# Engineering an antibody Fv against NrdH-redoxin

The target is an archaeal NrdH-redoxin, a small protein of the thioredoxin-fold family. Its site comprises a helix and the neighboring loops, where hydrophobic side chains lie among acidic ones.

Target sequence: MKVRIYTTPRCPKCKILKKFLARKGIQFEELNLEDSDVAAELIMRDVFDLTTPILEIGEKLYLEDDLFNNDELNVEKLERILK

Starting Fv: VH: DVQLQESGPSLVKPSQTLSLTCSVTGDLVSNNAWSWIRKFPGNRLEYMGYVNRSGVGGYNPSLKSRISITRDTSKNQYYLDLNSVTTEDTATYYCANPMLPYWGQGTLVTVSA VL: DIVLTQSPATLSVTPGNSVSLSCRASQSITNYLHWYQQKSHESPRLLIKFASERMSGIPSRFSGSGSGTDFTLSINSVETEDFGMYFCQQFKRSLYTFGGGTKLEIK

The two are predicted to dock like this:
């Protein structure tokens, strides 16, 4: 199962998500969404909101507003997604 | 080579529905998201909305009650329907994907009594 | 909505001189900004993607800079074919928005 996180520099929510995944023992690849090739790939996949973090599991993408309720990580949803 | 071509009326009366067609050649309409963008007589550009690769539309909030963007994969076309037009809807209408990019030639639509 | 403010609205220049066009975003858009040129009776032409990456076939006299909220399109030694409208466009989030444009005209 491929796990990727798309991040930008100075992203507090990105740090929160990475910490959660690490605590769960989940290996992931981190991609810098300021890299135009990385962003272009997501745009080609119908991503209309590039707000970080974005989580990819397998071939499915979860956008920032799927992962956070305001500034709080949606732990229940993430545990269901990672199951 | 992908090409986009707008077609439809050049003159529409107030309160009517403006209906435009974009014909896509060189790729399947289902392979990308496609947009409608208009340019007003003051050279202001407005992004109107899109139809995505799954056929789901997303619309500018300023137009949301009046706009529909749909597609027909068998004809390889996508469409703009803008209801209840006024003279303020007079503009050059483009079918486009501004990210790739692809742009049609644009079609001037005048709303006048 | 992310508002893009372009300045100046009109820029008069003698061919051979250099100019800078400004685009300011109401909130940070990272580097998710395109610069478009539109000449009379033509479709928009993408010049610069991702704030600074010149598209293939665009003359090297065009360059883009900036990130966050402040962006600049520079044209060194303006040529007569450069006159027309210039727009910035953000794509950090839907729905995408355009700046109001800068008209580049002969002085």
């Amino acid at each position: 199962m491929k796990v990727r996180i798309y991040t930008t520099p100075r992203c507090p929510k990105c740090k929160i998500l990475k910490k959660f995944l690490a605590r769960k023992g989940i290996q992931f690849e981190e991609l810098n969404l300021e890299d135009s090739d990385v962003a272009a790939e997501l745009i080609m996949r119908d991503v209309f909101d590039l707000t970080t973090p974005i989580l990819e599991i397998g071939e499915k993408l979860y956008l920032e507003d799927d992962l956070f309720n305001n500034d709080e990580l949606n732990v229940e949803k993430l545990e269901r997604i990672l199951k | 080579d992908v090409q986009l071509q707008e077609s439809g009326p050049s003159l529409v009366k107030p309160s009517q529905t403006l209906s435009l067609t974009c014909s896509v050649t060189g790729d399947l309409v289902s392979n990308n998201a496609w947009s409608w963008i208009r340019k007003f007589p003051g050279n202001r550009l407005e992004y109107m909305g899109y139809v995505n690769r799954s056929g789901v539309g997303g619309y500018n909030p300023s137009l949301k009650s009046r706009i529909s963007i749909t597609r027909d994969t068998s004809k390889n076309q996508y469409y703009l329907d803008l209801n209840s037009v006024t003279t303020e809807d007079t503009a050059t209408y483009y079918c486009a994907n501004p990210m790739l990019p692809y742009w049609g030639q644009g079609t001037l639509v005048t709303v006048s009594a | 909505d992310i508002v893009l403010t372009q300045s100046p609205a009109t820029l008069s220049v003698t061919p051979g001189n250099s100019v800078s066009l400004s685009c300011r975003a109401s909130q940070s858009i990272t580097n998710y900004l395109h610069w478009y040129q539109q000449k009379s009776h033509e479709s928009p032409r993408l010049l610069i993607k991702f704030a600074s990456e010149r598209m293939s076939g665009i003359p090297s006299r065009f360059s883009g800079s900036g990130s966050g909220t402040d962006f600049t399109l520079s044209i060194n030694s303006v040529e007569t074919e450069d006159f027309g409208m210039y727009f910035c466009q953000q794509f950090k989030r839907s729905l995408y928005t355009f700046g109001g444009g800068t008209k580049l005209e002969i002085k």

The target's helix presents Ser36, Ala39, Ala40, Ile43, Met44 and Arg45, while its loops supply Thr8, Leu33, Glu34, Asp46, Phe48, Asp49, Leu50 and Thr51. Antibody residues are labeled heavy-chain or light-chain and numbered sequentially along each chain. Every structure and outcome here comes from computation, with nothing measured by experiment. Each step modifies the parent, the best design so far.

1. Light-chain Tyr32→Ile + Arg93→Phe. The tyrosine hydrogen-bonds to the backbone of target Leu33 and rests against Leu33 and Leu50, while the arginine lies against target Asp49. The pair is predicted to destabilize the complex and is dropped. Isoleucine keeps only the Leu50 contact, and phenylalanine merely grazes the target. The lost hydrogen bond and packing are likely causes.

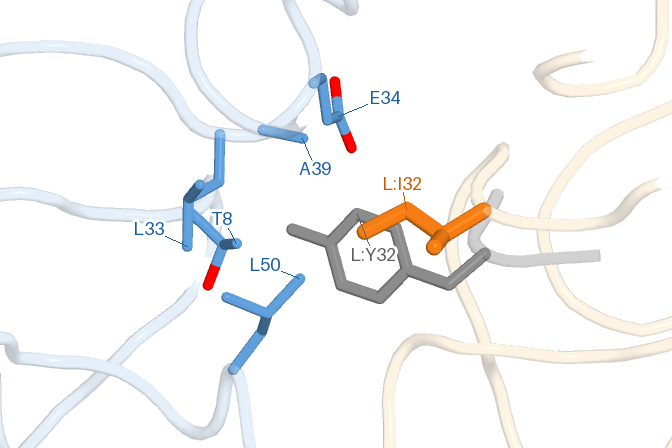
Light-chain Tyr32→Ile near target Leu33, Glu34 and Leu50, with the old side chain gray, the new one orange and target residues blue. In every panel, a dashed line is a polar contact in that particular model; some don't hold up in repeat predictions, and the text doesn't count them.

2. Heavy-chain Tyr50→Gly + light-chain Tyr96→Trp. The first tyrosine packs against target Phe48, and the second brushes target Val47 and Phe48. The variant comes out far behind in the prediction, so the parent stays. No reliable binding arrangement emerges. Glycine may remove a supporting wall beside Phe48, and tryptophan may crowd what remains.

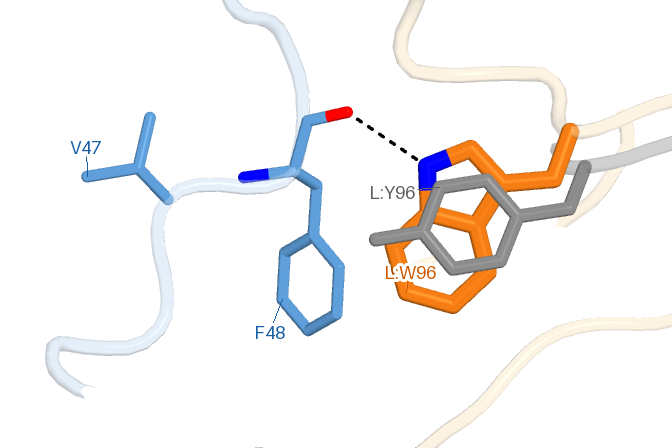
Light-chain Tyr96→Trp beside target Val47 and Phe48.

3. Heavy-chain Tyr50→Trp + Met99→Leu. These residues contact target Phe48 and Ile43, respectively. The replacements are predicted to stabilize the complex, and the variant becomes the parent. Both contacts persist, although light-chain Phe50 loses touch with target Ala40. A broader ring or a less flexible aliphatic side chain may suit these hydrophobic partners, but their contributions cannot be separated.

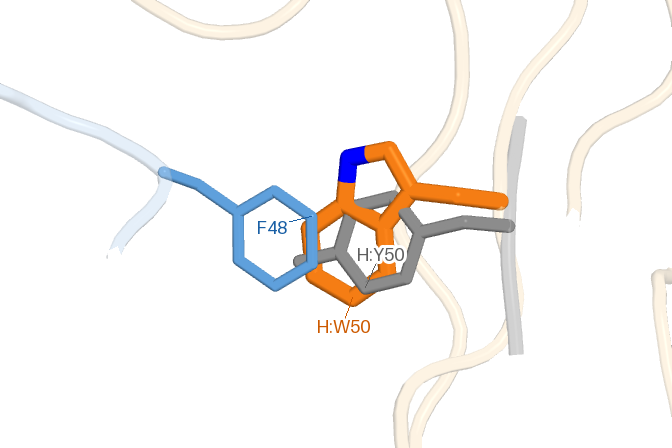
Heavy-chain Tyr50→Trp beside target Phe48.

4. Light-chain Lys92→Arg + Arg93→Ile. The lysine makes a backbone-to-backbone hydrogen bond with target Leu50, and the arginine meets target Asp49. This variant comes out behind in the prediction and is set aside. The backbone bond survives, but isoleucine hardly reaches Asp49. Losing packing and positive charge beside that acidic residue plausibly explains the result.

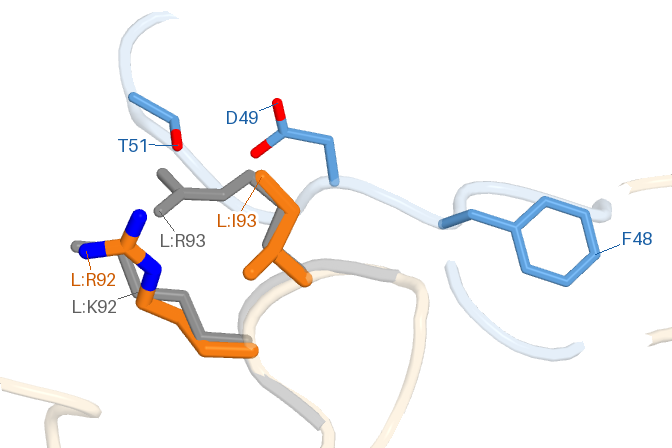
Light-chain Lys92→Arg + Arg93→Ile with target Phe48, Asp49 and Thr51.

5. Light-chain Tyr32→Val + Tyr96→Met. The first tyrosine engages target Leu33 and Leu50, and in this parent the second packs against target Phe48. The change is predicted to destabilize the complex greatly and is discarded. The Fv cannot be placed with confidence, so its new contacts are unknown. Removing aromatic rings from two parts of the interface probably leaves too little complementary surface.

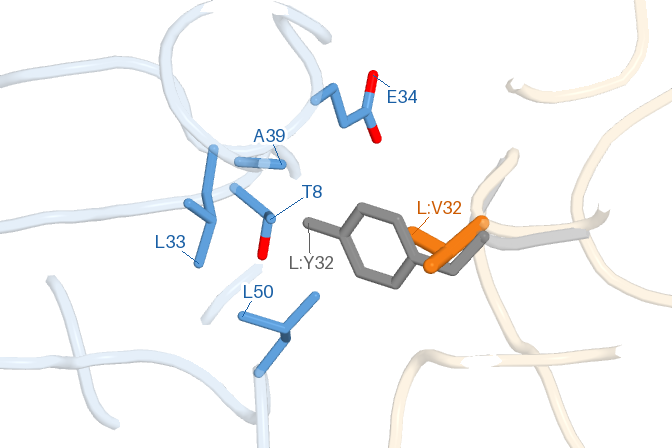
Light-chain Tyr32→Val, overlaid on the parent's pose, with target Leu33, Glu34 and Leu50.

6. Heavy-chain Trp50→Thr + light-chain Tyr32→Ile. Tryptophan covers target Phe48, while tyrosine supplies the bond to target Leu33 and packing on both target leucines. The variant falls far behind in the prediction, leaving the parent in place. It has no dependable pose. The same isoleucine accompanies a milder setback in step 1, which suggests that a small residue facing Phe48 adds to the cost.

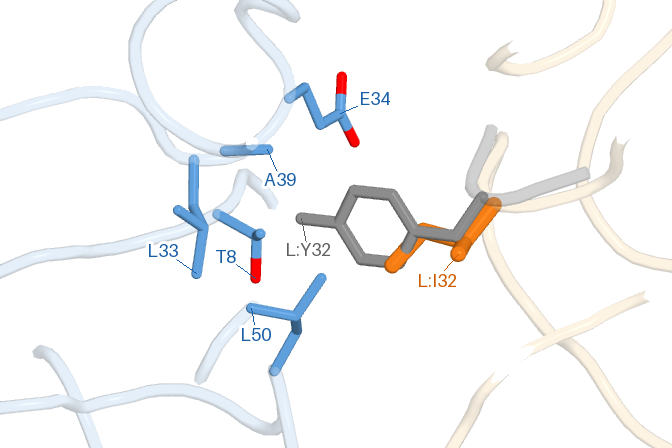
Light-chain Tyr32→Ile, overlaid on the parent's pose, with target Leu33, Ala39 and Leu50.

7. Heavy-chain Asn32→Asp + light-chain Thr30→Arg + light-chain Tyr96→Ile. On the target, the asparagine skims Met44, the threonine contacts Glu34, and the tyrosine meets Phe48. Strong destabilization is predicted, and the parent is retained. With no trustworthy arrangement to inspect, the cause is uncertain. Arginine might be expected to suit Glu34, but any benefit is outweighed, perhaps by loss of the ring beside Phe48.

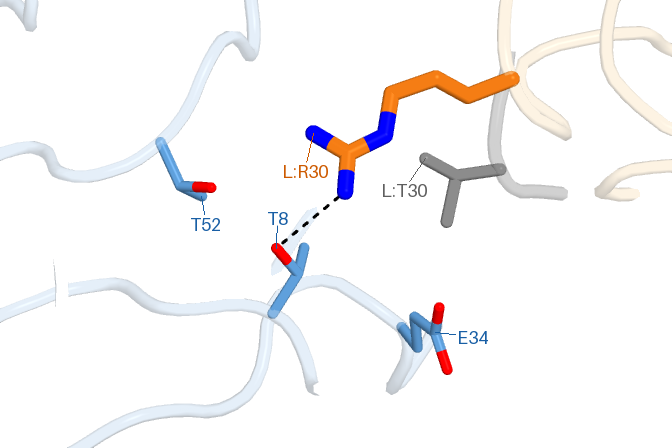
Light-chain Thr30→Arg with target Thr8, Glu34 and Thr52.

8. Light-chain Tyr32→Phe + Tyr96→Phe. The first tyrosine bonds to target Leu33 and packs on Leu33 and Leu50, and the second touches target Phe48. The variant comes out far behind in the prediction and is not kept. Both rings retain their packing, but the Leu33 hydrogen bond disappears, and packing on target Glu34 passes from light-chain Thr30 to light-chain Asn31. Since only hydroxyl groups are removed, one or both appear to matter greatly.

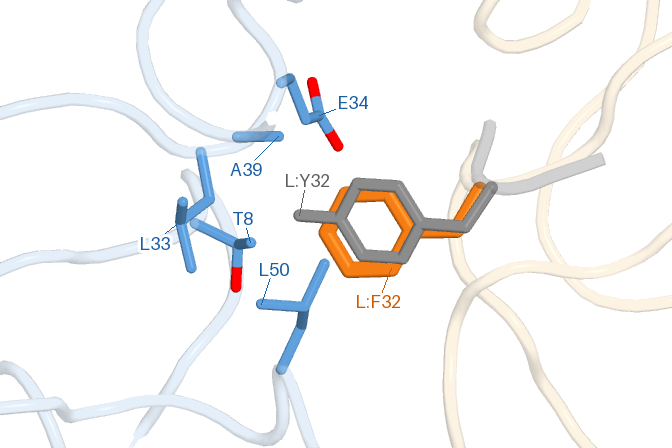
Light-chain Tyr32→Phe among target Leu33, Glu34 and Leu50.

9. Heavy-chain Asn32→Tyr + light-chain Ser94→Gln. The asparagine only just reaches target Met44, while the serine packs on target Phe48 and shares a backbone hydrogen bond with it. The pair comes out ahead in the prediction and is carried forward. Tyrosine now packs against Met44, and glutamine preserves both Phe48 interactions. Aromatic rings pair well with methionine, making the new contact a plausible contributor, though neither replacement is tested alone.

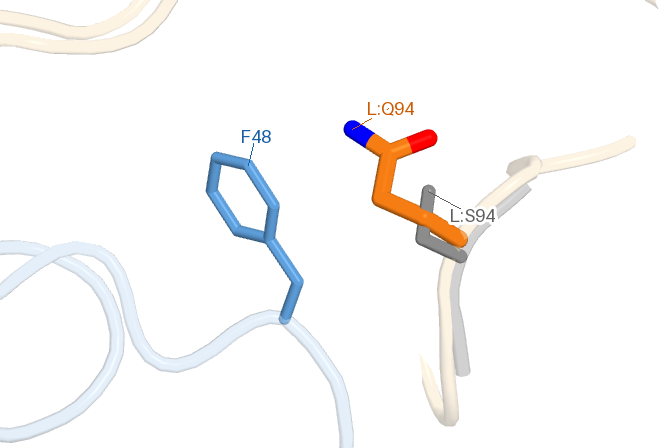
Light-chain Ser94→Gln beside target Phe48.

10. Light-chain Asn31→Val + Tyr32→Arg + Arg93→Tyr. The asparagine and tyrosine hydrogen-bond to the target backbone at Glu34 and Leu33, respectively, and the arginine rests on target Asp49. These replacements are predicted to destabilize the complex severely, so the parent stands. No convincing pose is found. Valine's side chain cannot hydrogen-bond, and the incoming arginine would bring charge near the target leucines, either of which could disrupt this edge of the site.

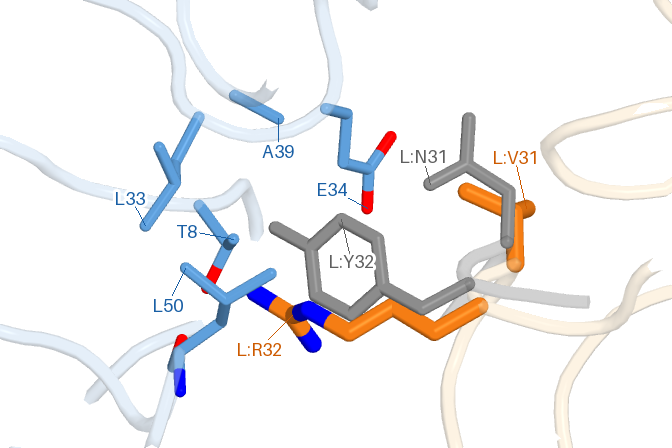
Light-chain Asn31→Val + Tyr32→Arg, overlaid on the parent's pose, with target Leu33, Glu34 and Leu50.

11. Heavy-chain Trp50→Tyr + Asn52→Asp + Leu99→Val. The tryptophan and asparagine both contact target Phe48, and the leucine contacts target Ile43. The combination is predicted to stabilize the complex and gives the new parent. Each position keeps its packing partner. However, the aspartate sits near the like charge of target Asp46, and heavy-chain Arg53 loses a hydrogen bond to the backbone of target Met44. The contacts do not explain the gain.

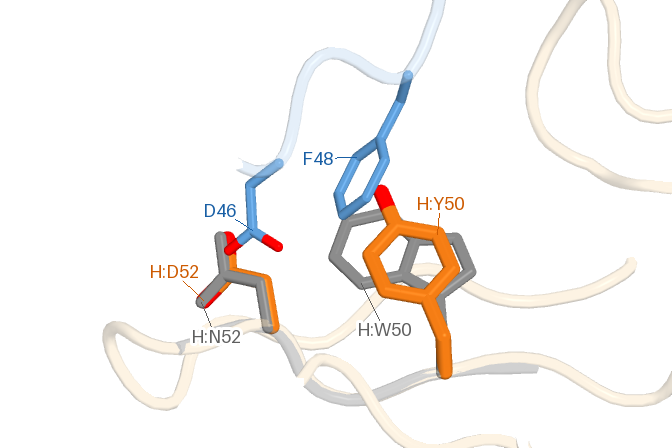
Heavy-chain Trp50→Tyr + Asn52→Asp with target Asp46 and Phe48.

12. Light-chain Glu53→Leu + Lys92→His. The glutamate hydrogen-bonds to target Ser36, while the lysine bonds through its backbone to target Leu50 and leans on target Thr51. The prediction puts this variant behind the parent, which is kept. Histidine preserves the backbone bond and hydrogen-bonds to Thr51, but leucine scarcely meets Ser36. The new bond may fail to compensate for the one lost on the helix.

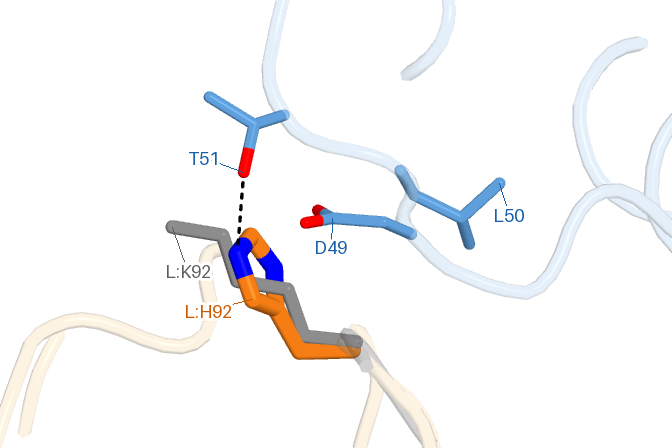
Light-chain Lys92→His with target Asp49, Leu50 and Thr51.

13. Heavy-chain Tyr32→Val + light-chain Lys92→Leu + light-chain Gln94→Leu. On the target, the tyrosine contacts Met44, the lysine Leu50 and Thr51, and the glutamine Phe48. The variant comes out about level in the prediction, and the parent is unchanged. Valine largely gives up Met44, while the leucines keep the backbone bonds and pack on Leu50 and Phe48. Light-chain Asn31 also gains packing on target Glu34. Gains and losses may cancel, or these side chains may each matter little.

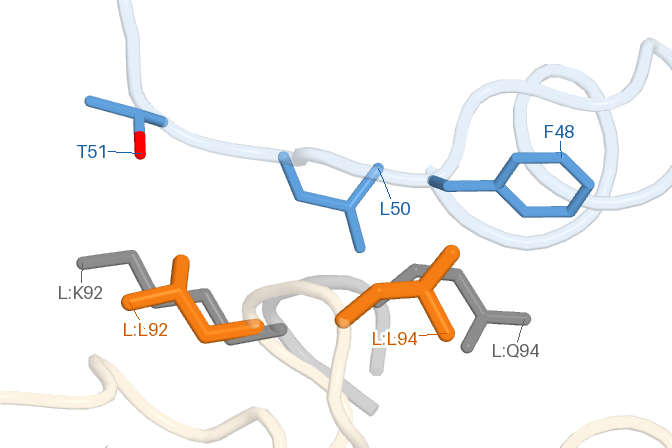
Light-chain Lys92→Leu + Gln94→Leu with target Phe48, Leu50 and Thr51.

14. Heavy-chain Tyr50→Phe + light-chain Tyr96→Phe. The first tyrosine packs on target Phe48, which the second touches only lightly in this parent. The pair is predicted to destabilize the complex greatly and is dropped. The pose shifts: light-chain Phe96 meets target Met44 and Phe48, and heavy-chain Tyr32 reaches target Glu41 and Arg45. Meanwhile, heavy-chain positions 33, 50 and 52 lose their hold on Phe48, and heavy-chain Arg53 loses its bond to the Arg45 backbone. One or both hydroxyls may help organize the surface around Phe48.

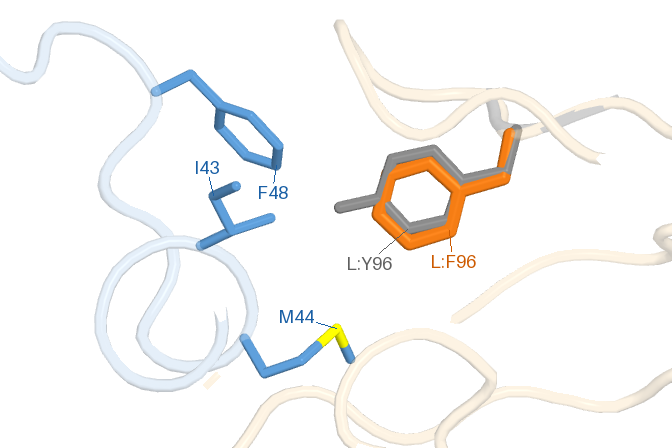
Light-chain Tyr96→Phe, with the parent overlaid on the variant's pose, near target Ile43, Met44 and Phe48.

15. Light-chain Glu53→Tyr + Phe91→Leu. The glutamate bonds to target Ser36, and the phenylalanine lies against target Ile43. The variant comes out behind in the prediction and is not adopted. Tyrosine touches Ser36 without a hydrogen bond, and leucine still reaches Ile43. The light chain gains packing on target Ala39 and Ala40, but heavy-chain Tyr32 loses target Met44. As in step 12, the missing Ser36 bond is a candidate cause, although the lost phenylalanine ring may also count.

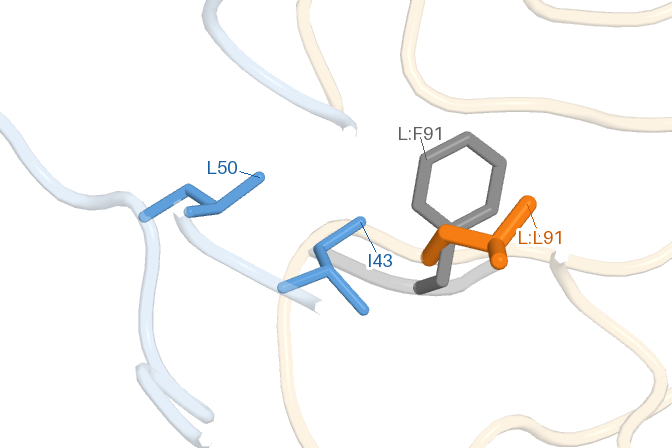
Light-chain Phe91→Leu with target Ile43 and Leu50.

The best design is the parent established in step 11, which comes out far ahead of the starting Fv and has a confidently predicted interface. It carries heavy-chain Asn32→Tyr + Asn52→Asp + Met99→Val, together with light-chain Ser94→Gln.

Final Fv: VH: DVQLQESGPSLVKPSQTLSLTCSVTGDLVSNYAWSWIRKFPGNRLEYMGYVDRSGVGGYNPSLKSRISITRDTSKNQYYLDLNSVTTEDTATYYCANPVLPYWGQGTLVTVSA VL: DIVLTQSPATLSVTPGNSVSLSCRASQSITNYLHWYQQKSHESPRLLIKFASERMSGIPSRFSGSGSGTDFTLSINSVETEDFGMYFCQQFKRQLYTFGGGTKLEIK

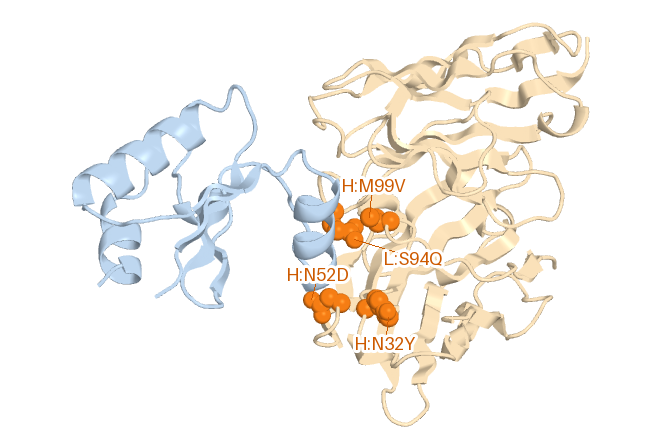
The whole final complex, with the target pale blue, the Fv pale orange and side chains that differ from the start as orange spheres.

The predictions favor a binder that surrounds target Phe48, using tyrosine or tryptophan at heavy-chain 50 and tyrosine at light-chain 96. Along the target helix, the best design meets Ile43 with an aliphatic residue at heavy-chain 99 and with light-chain Phe91, and meets Met44 with heavy-chain Leu100 and Tyr32, the latter apparently replaceable. Light-chain 32 favors tyrosine, whose ring covers target Leu33 and Leu50 while its hydroxyl reaches the backbone.

Around this hydrophobic center, the favored designs keep polar partners: light-chain Asn31 for the target Glu34 backbone, light-chain Glu53 for target Ser36, and light-chain Arg93 for target Asp49. Heavy-chain Arg53, which is never varied, forms a salt bridge with target Asp46. Light-chain 92 and 94 bond through their backbones and appear more tolerant of replacement. Because every step combines replacements, single-position preferences remain inferences. With that caution, the predictions argue against placing small residues at heavy-chain 50, trading those polar partners for hydrophobic ones, or replacing light-chain Tyr32 or Tyr96, even with phenylalanine.